Interviewer: What is the target, and where is its site?

Designer: It is the flagellar export protein FliJ from Aminobacter, and the site lies along its helices. Every structure and outcome here is computed, and none is measured.

Interviewer: The target sequence is: MMHVNPFKDAGEAQGDGMRRYRETFAEVEALGAQVRRARRQADLSLKRVNAVPEPHSVGNAVFAVELERHRADRETMFEAMRKLDAARRALRAIASDFVLEQDKTAAADLRRPA

The starting design, an 81-residue minibinder, is: SEYLRRRLQAIEDAVDDPNLPGEVSPKFNLFVAMFEVLKDIEEDPAVTFEEEDELLAQFKRVQAKVDKRYDAVQAEKKRNS

Predicted structure:
Amino acid sequence: MMHVNPFKDAGEAQGDGMRRYRETFAEVEALGAQVRRARRQADLSLKRVNAVPEPHSVGNAVFAVELERHRADRETMFEAMRKLDAARRALRAIASDFVLEQDKTAAADLRRPA
Amino acid sequence: SEYLRRRLQAIEDAVDDPNLPGEVSPKFNLFVAMFEVLKDIEEDPAVTFEEEDELLAQFKRVQAKVDKRYDAVQAEKKRNS
Repeated sequence: MMHVNPFKDAGEAQGDGMRRYRETFAEVEALGAQVRRARRQADLSLKRVNAVPEPHSVGNAVFAVELERHRADRETMFEAMRKLDAARRALRAIASDFVLEQDKTAAADLRRPA
Repeated sequence: SEYLRRRLQAIEDAVDDPNLPGEVSPKFNLFVAMFEVLKDIEEDPAVTFEEEDELLAQFKRVQAKVDKRYDAVQAEKKRNS
């Protein structure tokens, strides 16, 4: 059986953690961009709702169509936000594993003196 | 948004420090700092879409430096192993 080198094994574990970090961070960035696009679309569709001639009621077919489009845009936005929240939780767990593998007391000061 | 710019600059200063490795260290966790600043940029209600674009551009420049230094440190370790 091969002898375990704790310094080498710690380095290898950190390398795998870095790959997981980069992959998950990239997903967080992509989902962030998706949320931004969905927010902009929901803003645009709301403006279209507000631009419909009165009355603003479900009996106005043009208003009802634009309102439903805006509601769908909000649902798209909320779905993207839920995915982003899940990815952020995953990334936080990965980052926390790095801190746990390092001495937590030595890692407590994240700020640098000026 | 001046606070967020300073946080990004602090990360950049840390990654440019020749005495700090490009990987996780006990005294400064660049990867946590990068995660937290991105989250705060995206969630800060006082940040306009225009300010967010500027902050994200700065973030991407700093992220590229962090990644480059980490890769350089790993390449050096591989040559010395």

The first trial is E42K, in the binder's second helix. Is this variant a tighter or a looser binder?

Designer: The start has no reliable pose on the target, so Glu42 has no contacts to describe. The prediction is looser, and the start remains the running best. The charge-reversed variant cannot be placed either, so contacts don't explain the loss.

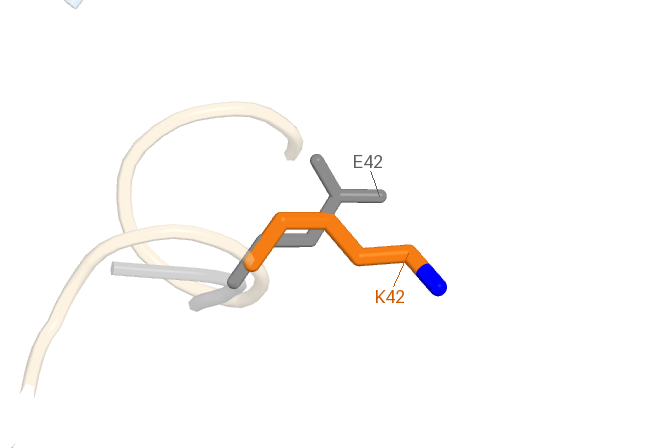
E42K is shown with the old binder laid onto the new pose, the old side chain gray and the new orange, with no target residue (blue in other close-ups) near enough to draw. Dashes in these pictures mark polar contacts in a single prediction; a bond that most other predictions lack is treated as absent in the text.

Interviewer: Should K60R, in the third helix, be avoided?

Designer: Lys60 has no dependable partner, but yes, predicted binding drops. Arginine keeps the positive charge, and the pose stays too uncertain to suggest a cause.

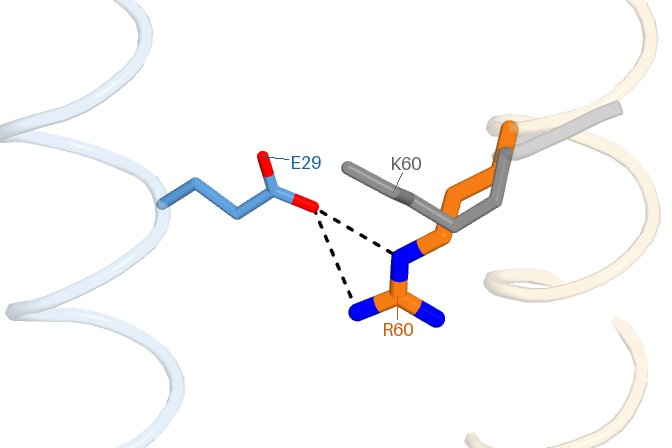
K60R is shown with target Glu29.

Interviewer: Does L38I, in the second helix, retain less affinity than the running best?

Designer: What Leu38 touches is unresolved. The variant is predicted to retain less. Isoleucine branches nearer the backbone and generally suits helices less well, which might matter, though there is still no trustworthy pose.

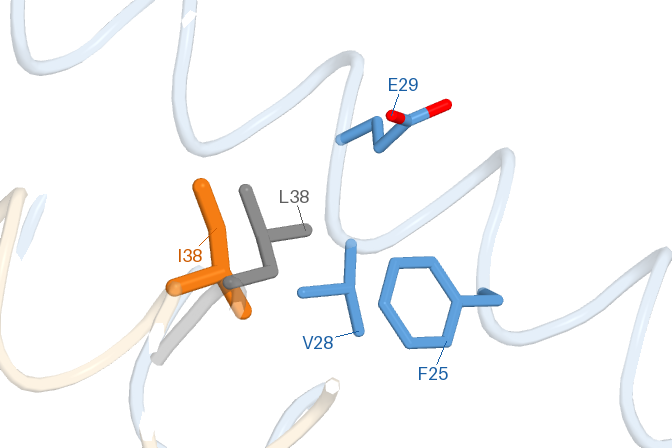
L38I is shown with target Phe25, Val28 and Glu29.

Interviewer: Is binding preserved, improved or reduced following F28Y?

Designer: Binder Phe28, early in the second helix, also has no assignable contacts. Predicted binding is preserved. The added hydroxyl leaves the pose unsettled, and the substitution is not kept.

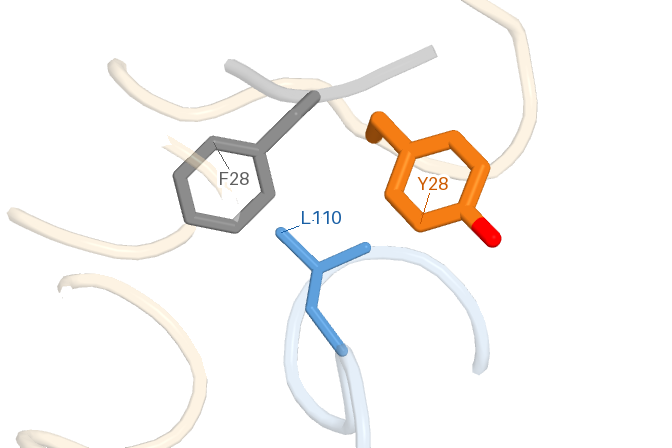
F28Y is shown with target Leu110.

Interviewer: Does D53N make a tighter or a looser binder?

Designer: Asp53 sits in the third helix, its partners uncertain. The variant is predicted to be looser. Asparagine removes a negative charge at similar size, but without a credible pose I can't tie that to a contact.

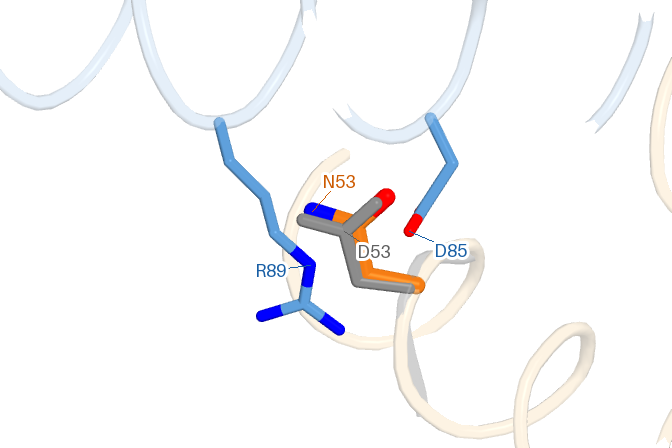
D53N is shown with target Asp85 and Arg89, the old binder laid onto the new pose.

Interviewer: Should Q63K be avoided?

Designer: Gln63, in the third helix, has no established contacts. As for avoiding the change, no: it boosts predicted binding greatly and becomes the running best. The binder now has a defined pose, with Lys63 against target Phe25 and Glu29. Its hydrocarbon stem probably suits the ring while its positive tip complements the acid.

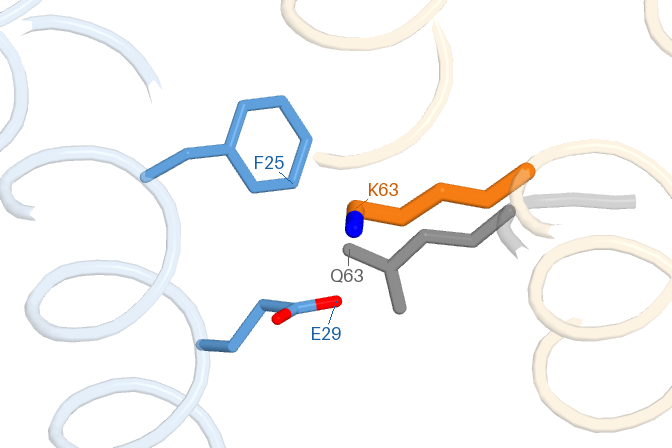
Q63K is shown with target Phe25 and Glu29.

Interviewer: In that design, Met34 of the second helix rests on target Phe25. Does M34L retain less affinity?

Designer: No, it is predicted to hold far more, making Q63K+M34L the running best. Leu34 meets the same Phe25, while binder Leu38 loses its contact with that ring. Leucine is less flexible than methionine and may fit more snugly, though the contacts alone don't explain so large a gain.

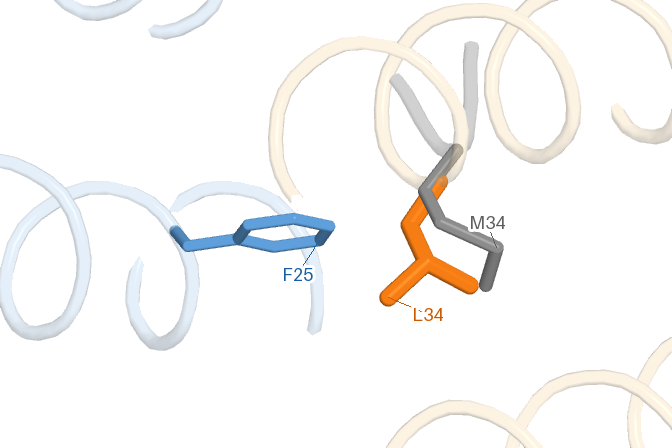
M34L is shown with target Phe25.

Interviewer: Binder Glu42 now forms a salt bridge with target Arg88. Is binding preserved, improved or reduced following E42T?

Designer: Sharply reduced, in the prediction, and the binder no longer has a reliable pose. Threonine is short and uncharged, so the likely cause is losing a charge pair that helps position the helix.

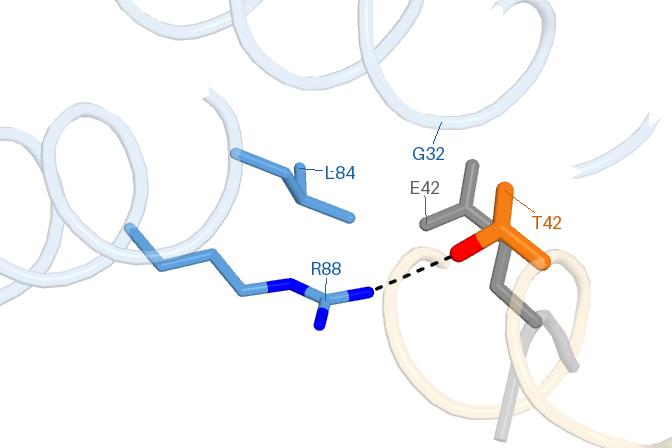
E42T is shown with target Gly32, Leu84 and Arg88.

Interviewer: Phe35, in the binder's second helix, nestles among target Phe25, Val28, Arg88, Leu91 and Arg92. Is F35D tighter or looser?

Designer: Far looser, by prediction, and the pose becomes uncertain. The arginines might seem to invite an acid, but their stems and the neighbouring nonpolar residues probably form a greasy pocket that a small, charged aspartate cannot fill.

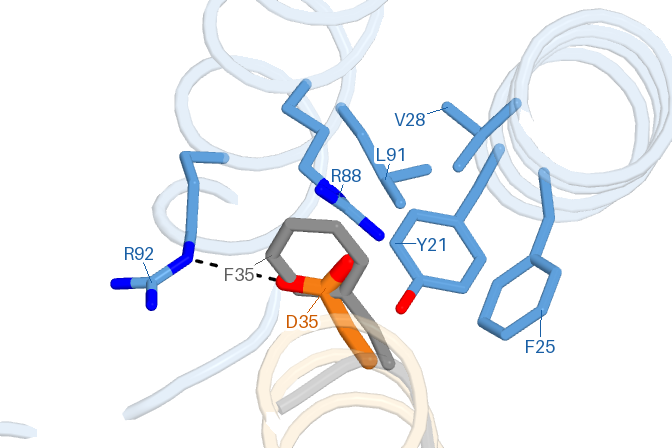
F35D is shown with target Tyr21, Phe25, Val28, Arg88, Leu91 and Arg92.

Interviewer: Lys27, in the same helix, makes no lasting contact with the target. Should K27F be avoided?

Designer: No, it boosts predicted binding, and the running best becomes Q63K+M34L+K27F. Phe27 only grazes target Met18, but binder Val24 and Phe28 gain contact with target Phe98, and binder Phe59 with target Glu29. The benefit may therefore be indirect, through better seating of the helices.

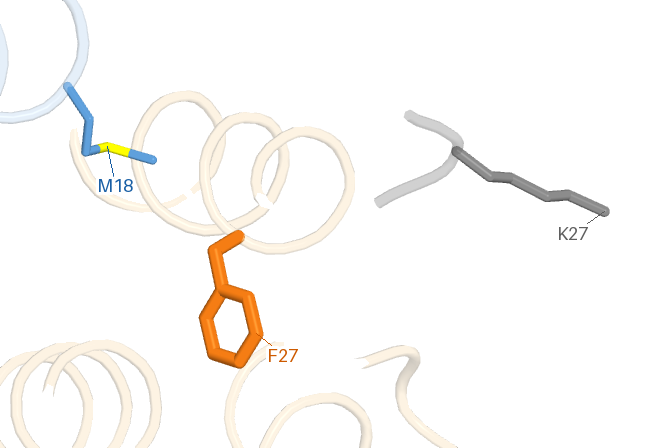
K27F is shown with target Met18, the old binder laid onto the new pose.

Interviewer: E42V replaces the glutamate paired with target Arg88. Does it retain less affinity than the running best?

Designer: Yes, far less is predicted. Val42 merely brushes target Arg39 and Arg88, although binder Leu38 gains contact with target Glu29. As with threonine, the missing salt bridge is the likely cost.

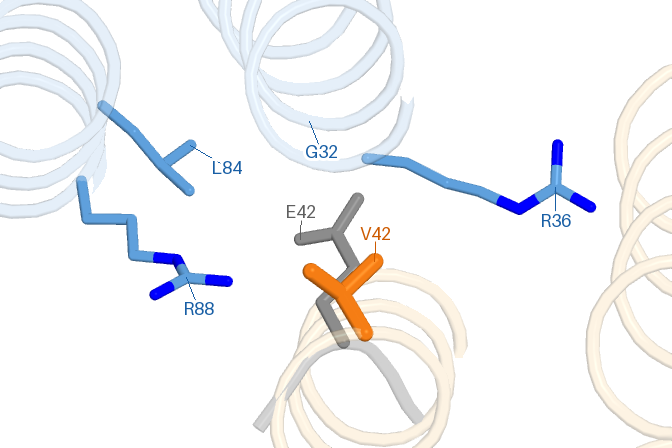
E42V is shown with target Gly32, Arg36, Leu84 and Arg88.

Interviewer: Asp71, in the third helix, forms a salt bridge with target Arg22. How does binding fare following D71Q?

Designer: It is predicted to be preserved, and the running best stands. Gln71 hardly reaches Arg22, so this bridge seems dispensable, perhaps because binder Asp67 also pairs with that arginine in the running best.

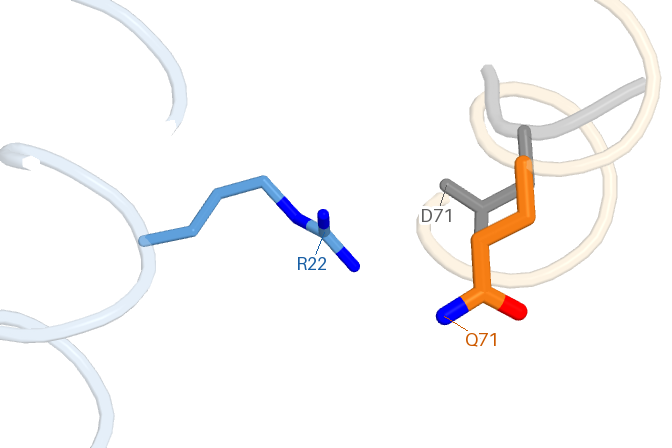
D71Q is shown with target Arg22.

Interviewer: Phe31, in the second helix, lies against target Met18, Tyr21, Arg22 and Phe25. Is F31L tighter or looser?

Designer: Neither; predicted affinity roughly matches the running best, which keeps Phe31. Leucine reaches the same residues, suggesting that this position needs hydrophobic bulk more than an aromatic ring.

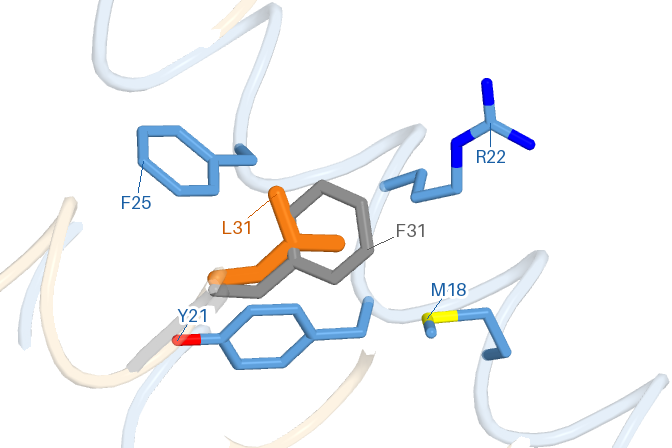
F31L is shown with target Met18, Tyr21, Arg22 and Phe25.

Interviewer: Its neighbour Val32 only skims target Tyr21. Should V32I be avoided?

Designer: Not necessarily; it is predicted to be neutral, though it isn't carried forward. The larger isoleucine settles against Tyr21, and binder Phe28 picks up target Met18. Extra packing here apparently adds little.

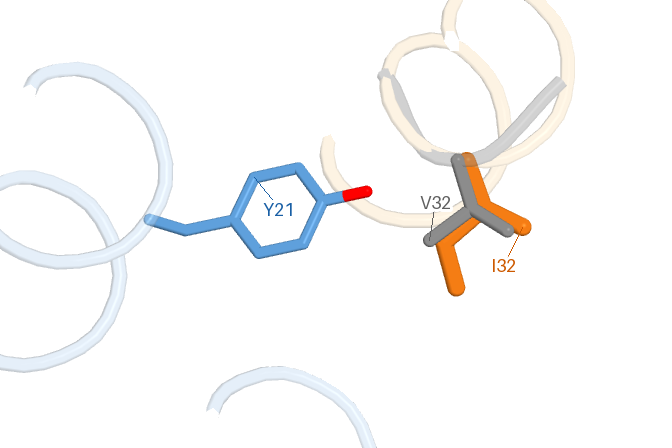
V32I is shown with target Tyr21.

Interviewer: F35Y alters the ring held among target Phe25, Val28, Arg88, Leu91 and Arg92. Does it retain less affinity?

Designer: No, computed affinity is about the same, and Phe35 stays. Tyrosine keeps the contacts with Phe25, Arg88 and Leu91 and hydrogen-bonds to Arg92, but no longer meets Val28. Binder Glu36 loses its bridge to Arg92, while binder Lys39 loses both its contact with Arg88 and its like-charge approach to Arg92. The gains and losses may cancel.

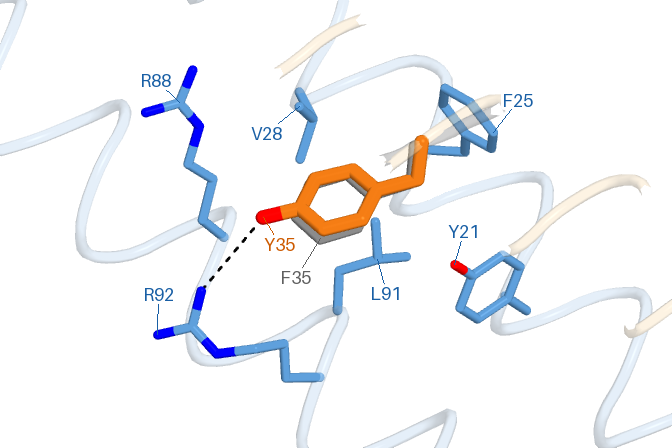
F35Y is shown with target Tyr21, Phe25, Val28, Arg88, Leu91 and Arg92.

Interviewer: E42Y puts a ring where glutamate bridges to target Arg88. Is binding preserved, improved or reduced?

Designer: Predicted binding is reduced. Tyr42 lies against target Gly32 and Arg36, and binder Leu38 reaches target Glu29. However, the Arg88 bridge goes, binder Glu36 loses its bridge to target Arg92, and binder Phe49 leaves target Arg39. The new packing may only partly repay the lost charge pairing.

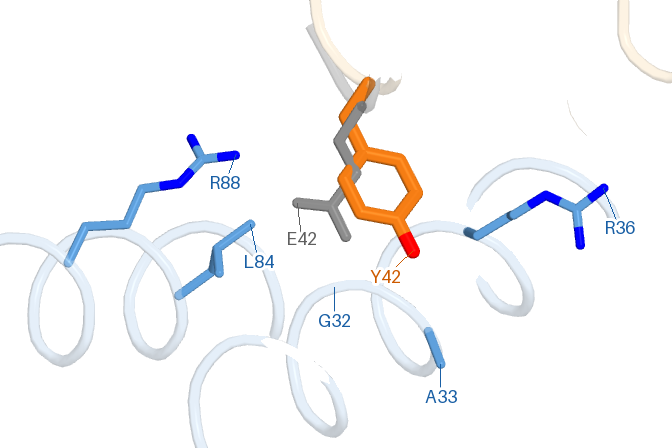
E42Y is shown with target Gly32, Ala33, Arg36, Leu84 and Arg88.

Interviewer: Lys39, in the second helix, touches target Arg88 and Arg92, close to the latter's positive charge. Is K39Q tighter or looser?

Designer: Neither, by prediction, so it is not adopted. Gln39 still touches Arg88 and hydrogen-bonds to Arg92, and binder Glu43 gains packing against Arg88. Binder Glu36 loses its bridge to Arg92, which may offset the relief from repulsion.

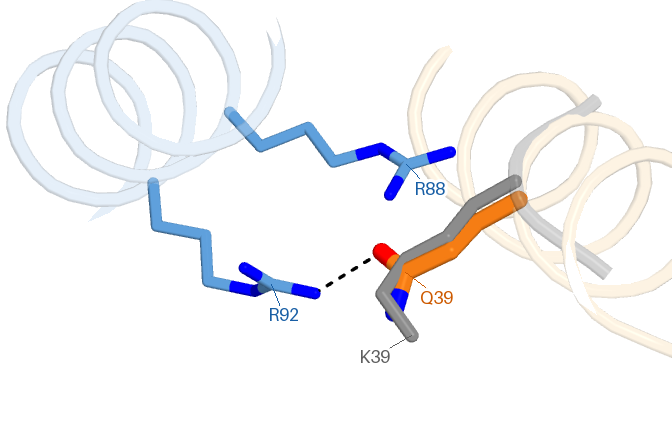
K39Q is shown with target Arg88 and Arg92.

Interviewer: Binder Phe35 spans the pocket from target Phe25 and Val28 to Arg88, Leu91 and Arg92. Should F35V be avoided?

Designer: Yes, predicted binding drops steeply. Val35 reaches only Leu91. Binder Ser25 gains target Gln102, but binder Phe28, Phe31 and Phe59 lose target Tyr21, Arg22 and Glu29, respectively. With tyrosine tolerated and aspartate not, this suggests that the pocket needs a large ring, and nonpolar character alone is insufficient.

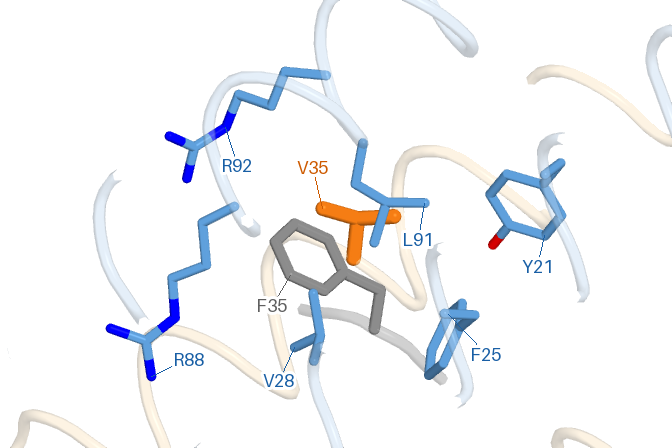
F35V is shown with target Tyr21, Phe25, Val28, Arg88, Leu91 and Arg92.

Interviewer: V32Q replaces the valine that lightly touches target Tyr21. Does it retain less affinity?

Designer: No, it is expected to retain about the same, leaving the running best unchanged. Gln32 rests against Tyr21 and hydrogen-bonds to it, and binder Phe49 gains target Arg36. Since isoleucine is also neutral, this position seems to accept polar and nonpolar side chains alike.

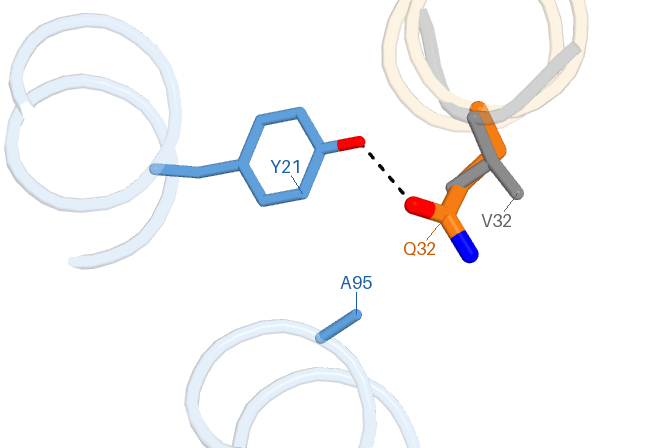
V32Q is shown with target Tyr21 and Ala95.

Interviewer: Which design is best overall?

Designer: Q63K+M34L+K27F, which is predicted to bind far better than the start, through a confidently modelled interface. Its sequence is: SEYLRRRLQAIEDAVDDPNLPGEVSPFFNLFVALFEVLKDIEEDPAVTFEEEDELLAQFKRVKAKVDKRYDAVQAEKKRNS

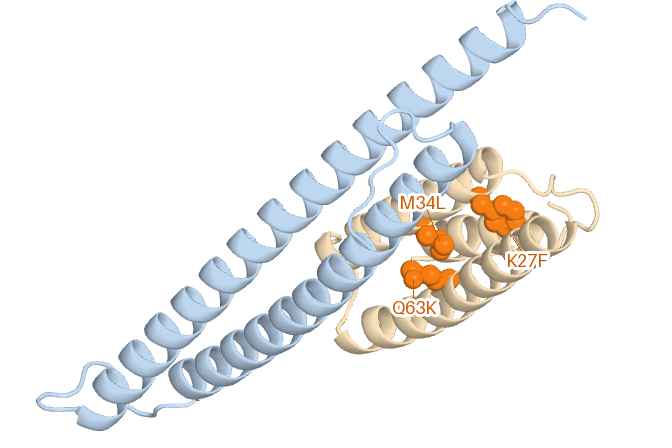
The whole final complex is shown with the target pale blue, the binder pale orange and the side chains that differ from the start as orange spheres.

Interviewer: What does this target want from a binder?

Designer: The predictions favor a hydrophobic face on the binder's second helix, with a large aromatic at 35 and leucine at 34, both against target Phe25. Position 31 takes phenylalanine or leucine. Phenylalanine is favored over lysine at 27, possibly by helping binder Val24 and Phe28 reach target Phe98.

They also favor complementary charges around that core, above all glutamate at 42 for target Arg88 and lysine at 63, which bridges to target Glu29 in the final model. Binder Glu36, Asp53 and Asp67 pair with target Arg92, Arg40 and Arg22, though no trial isolates their worth in this pose.

The changes to avoid, by prediction, are a small side chain at 35, whether acidic or nonpolar, and loss of the acid at 42. Binder positions 32, 39 and 71 tolerate the substitutions tried, and an added contact or hydrogen bond does not by itself mean tighter predicted binding.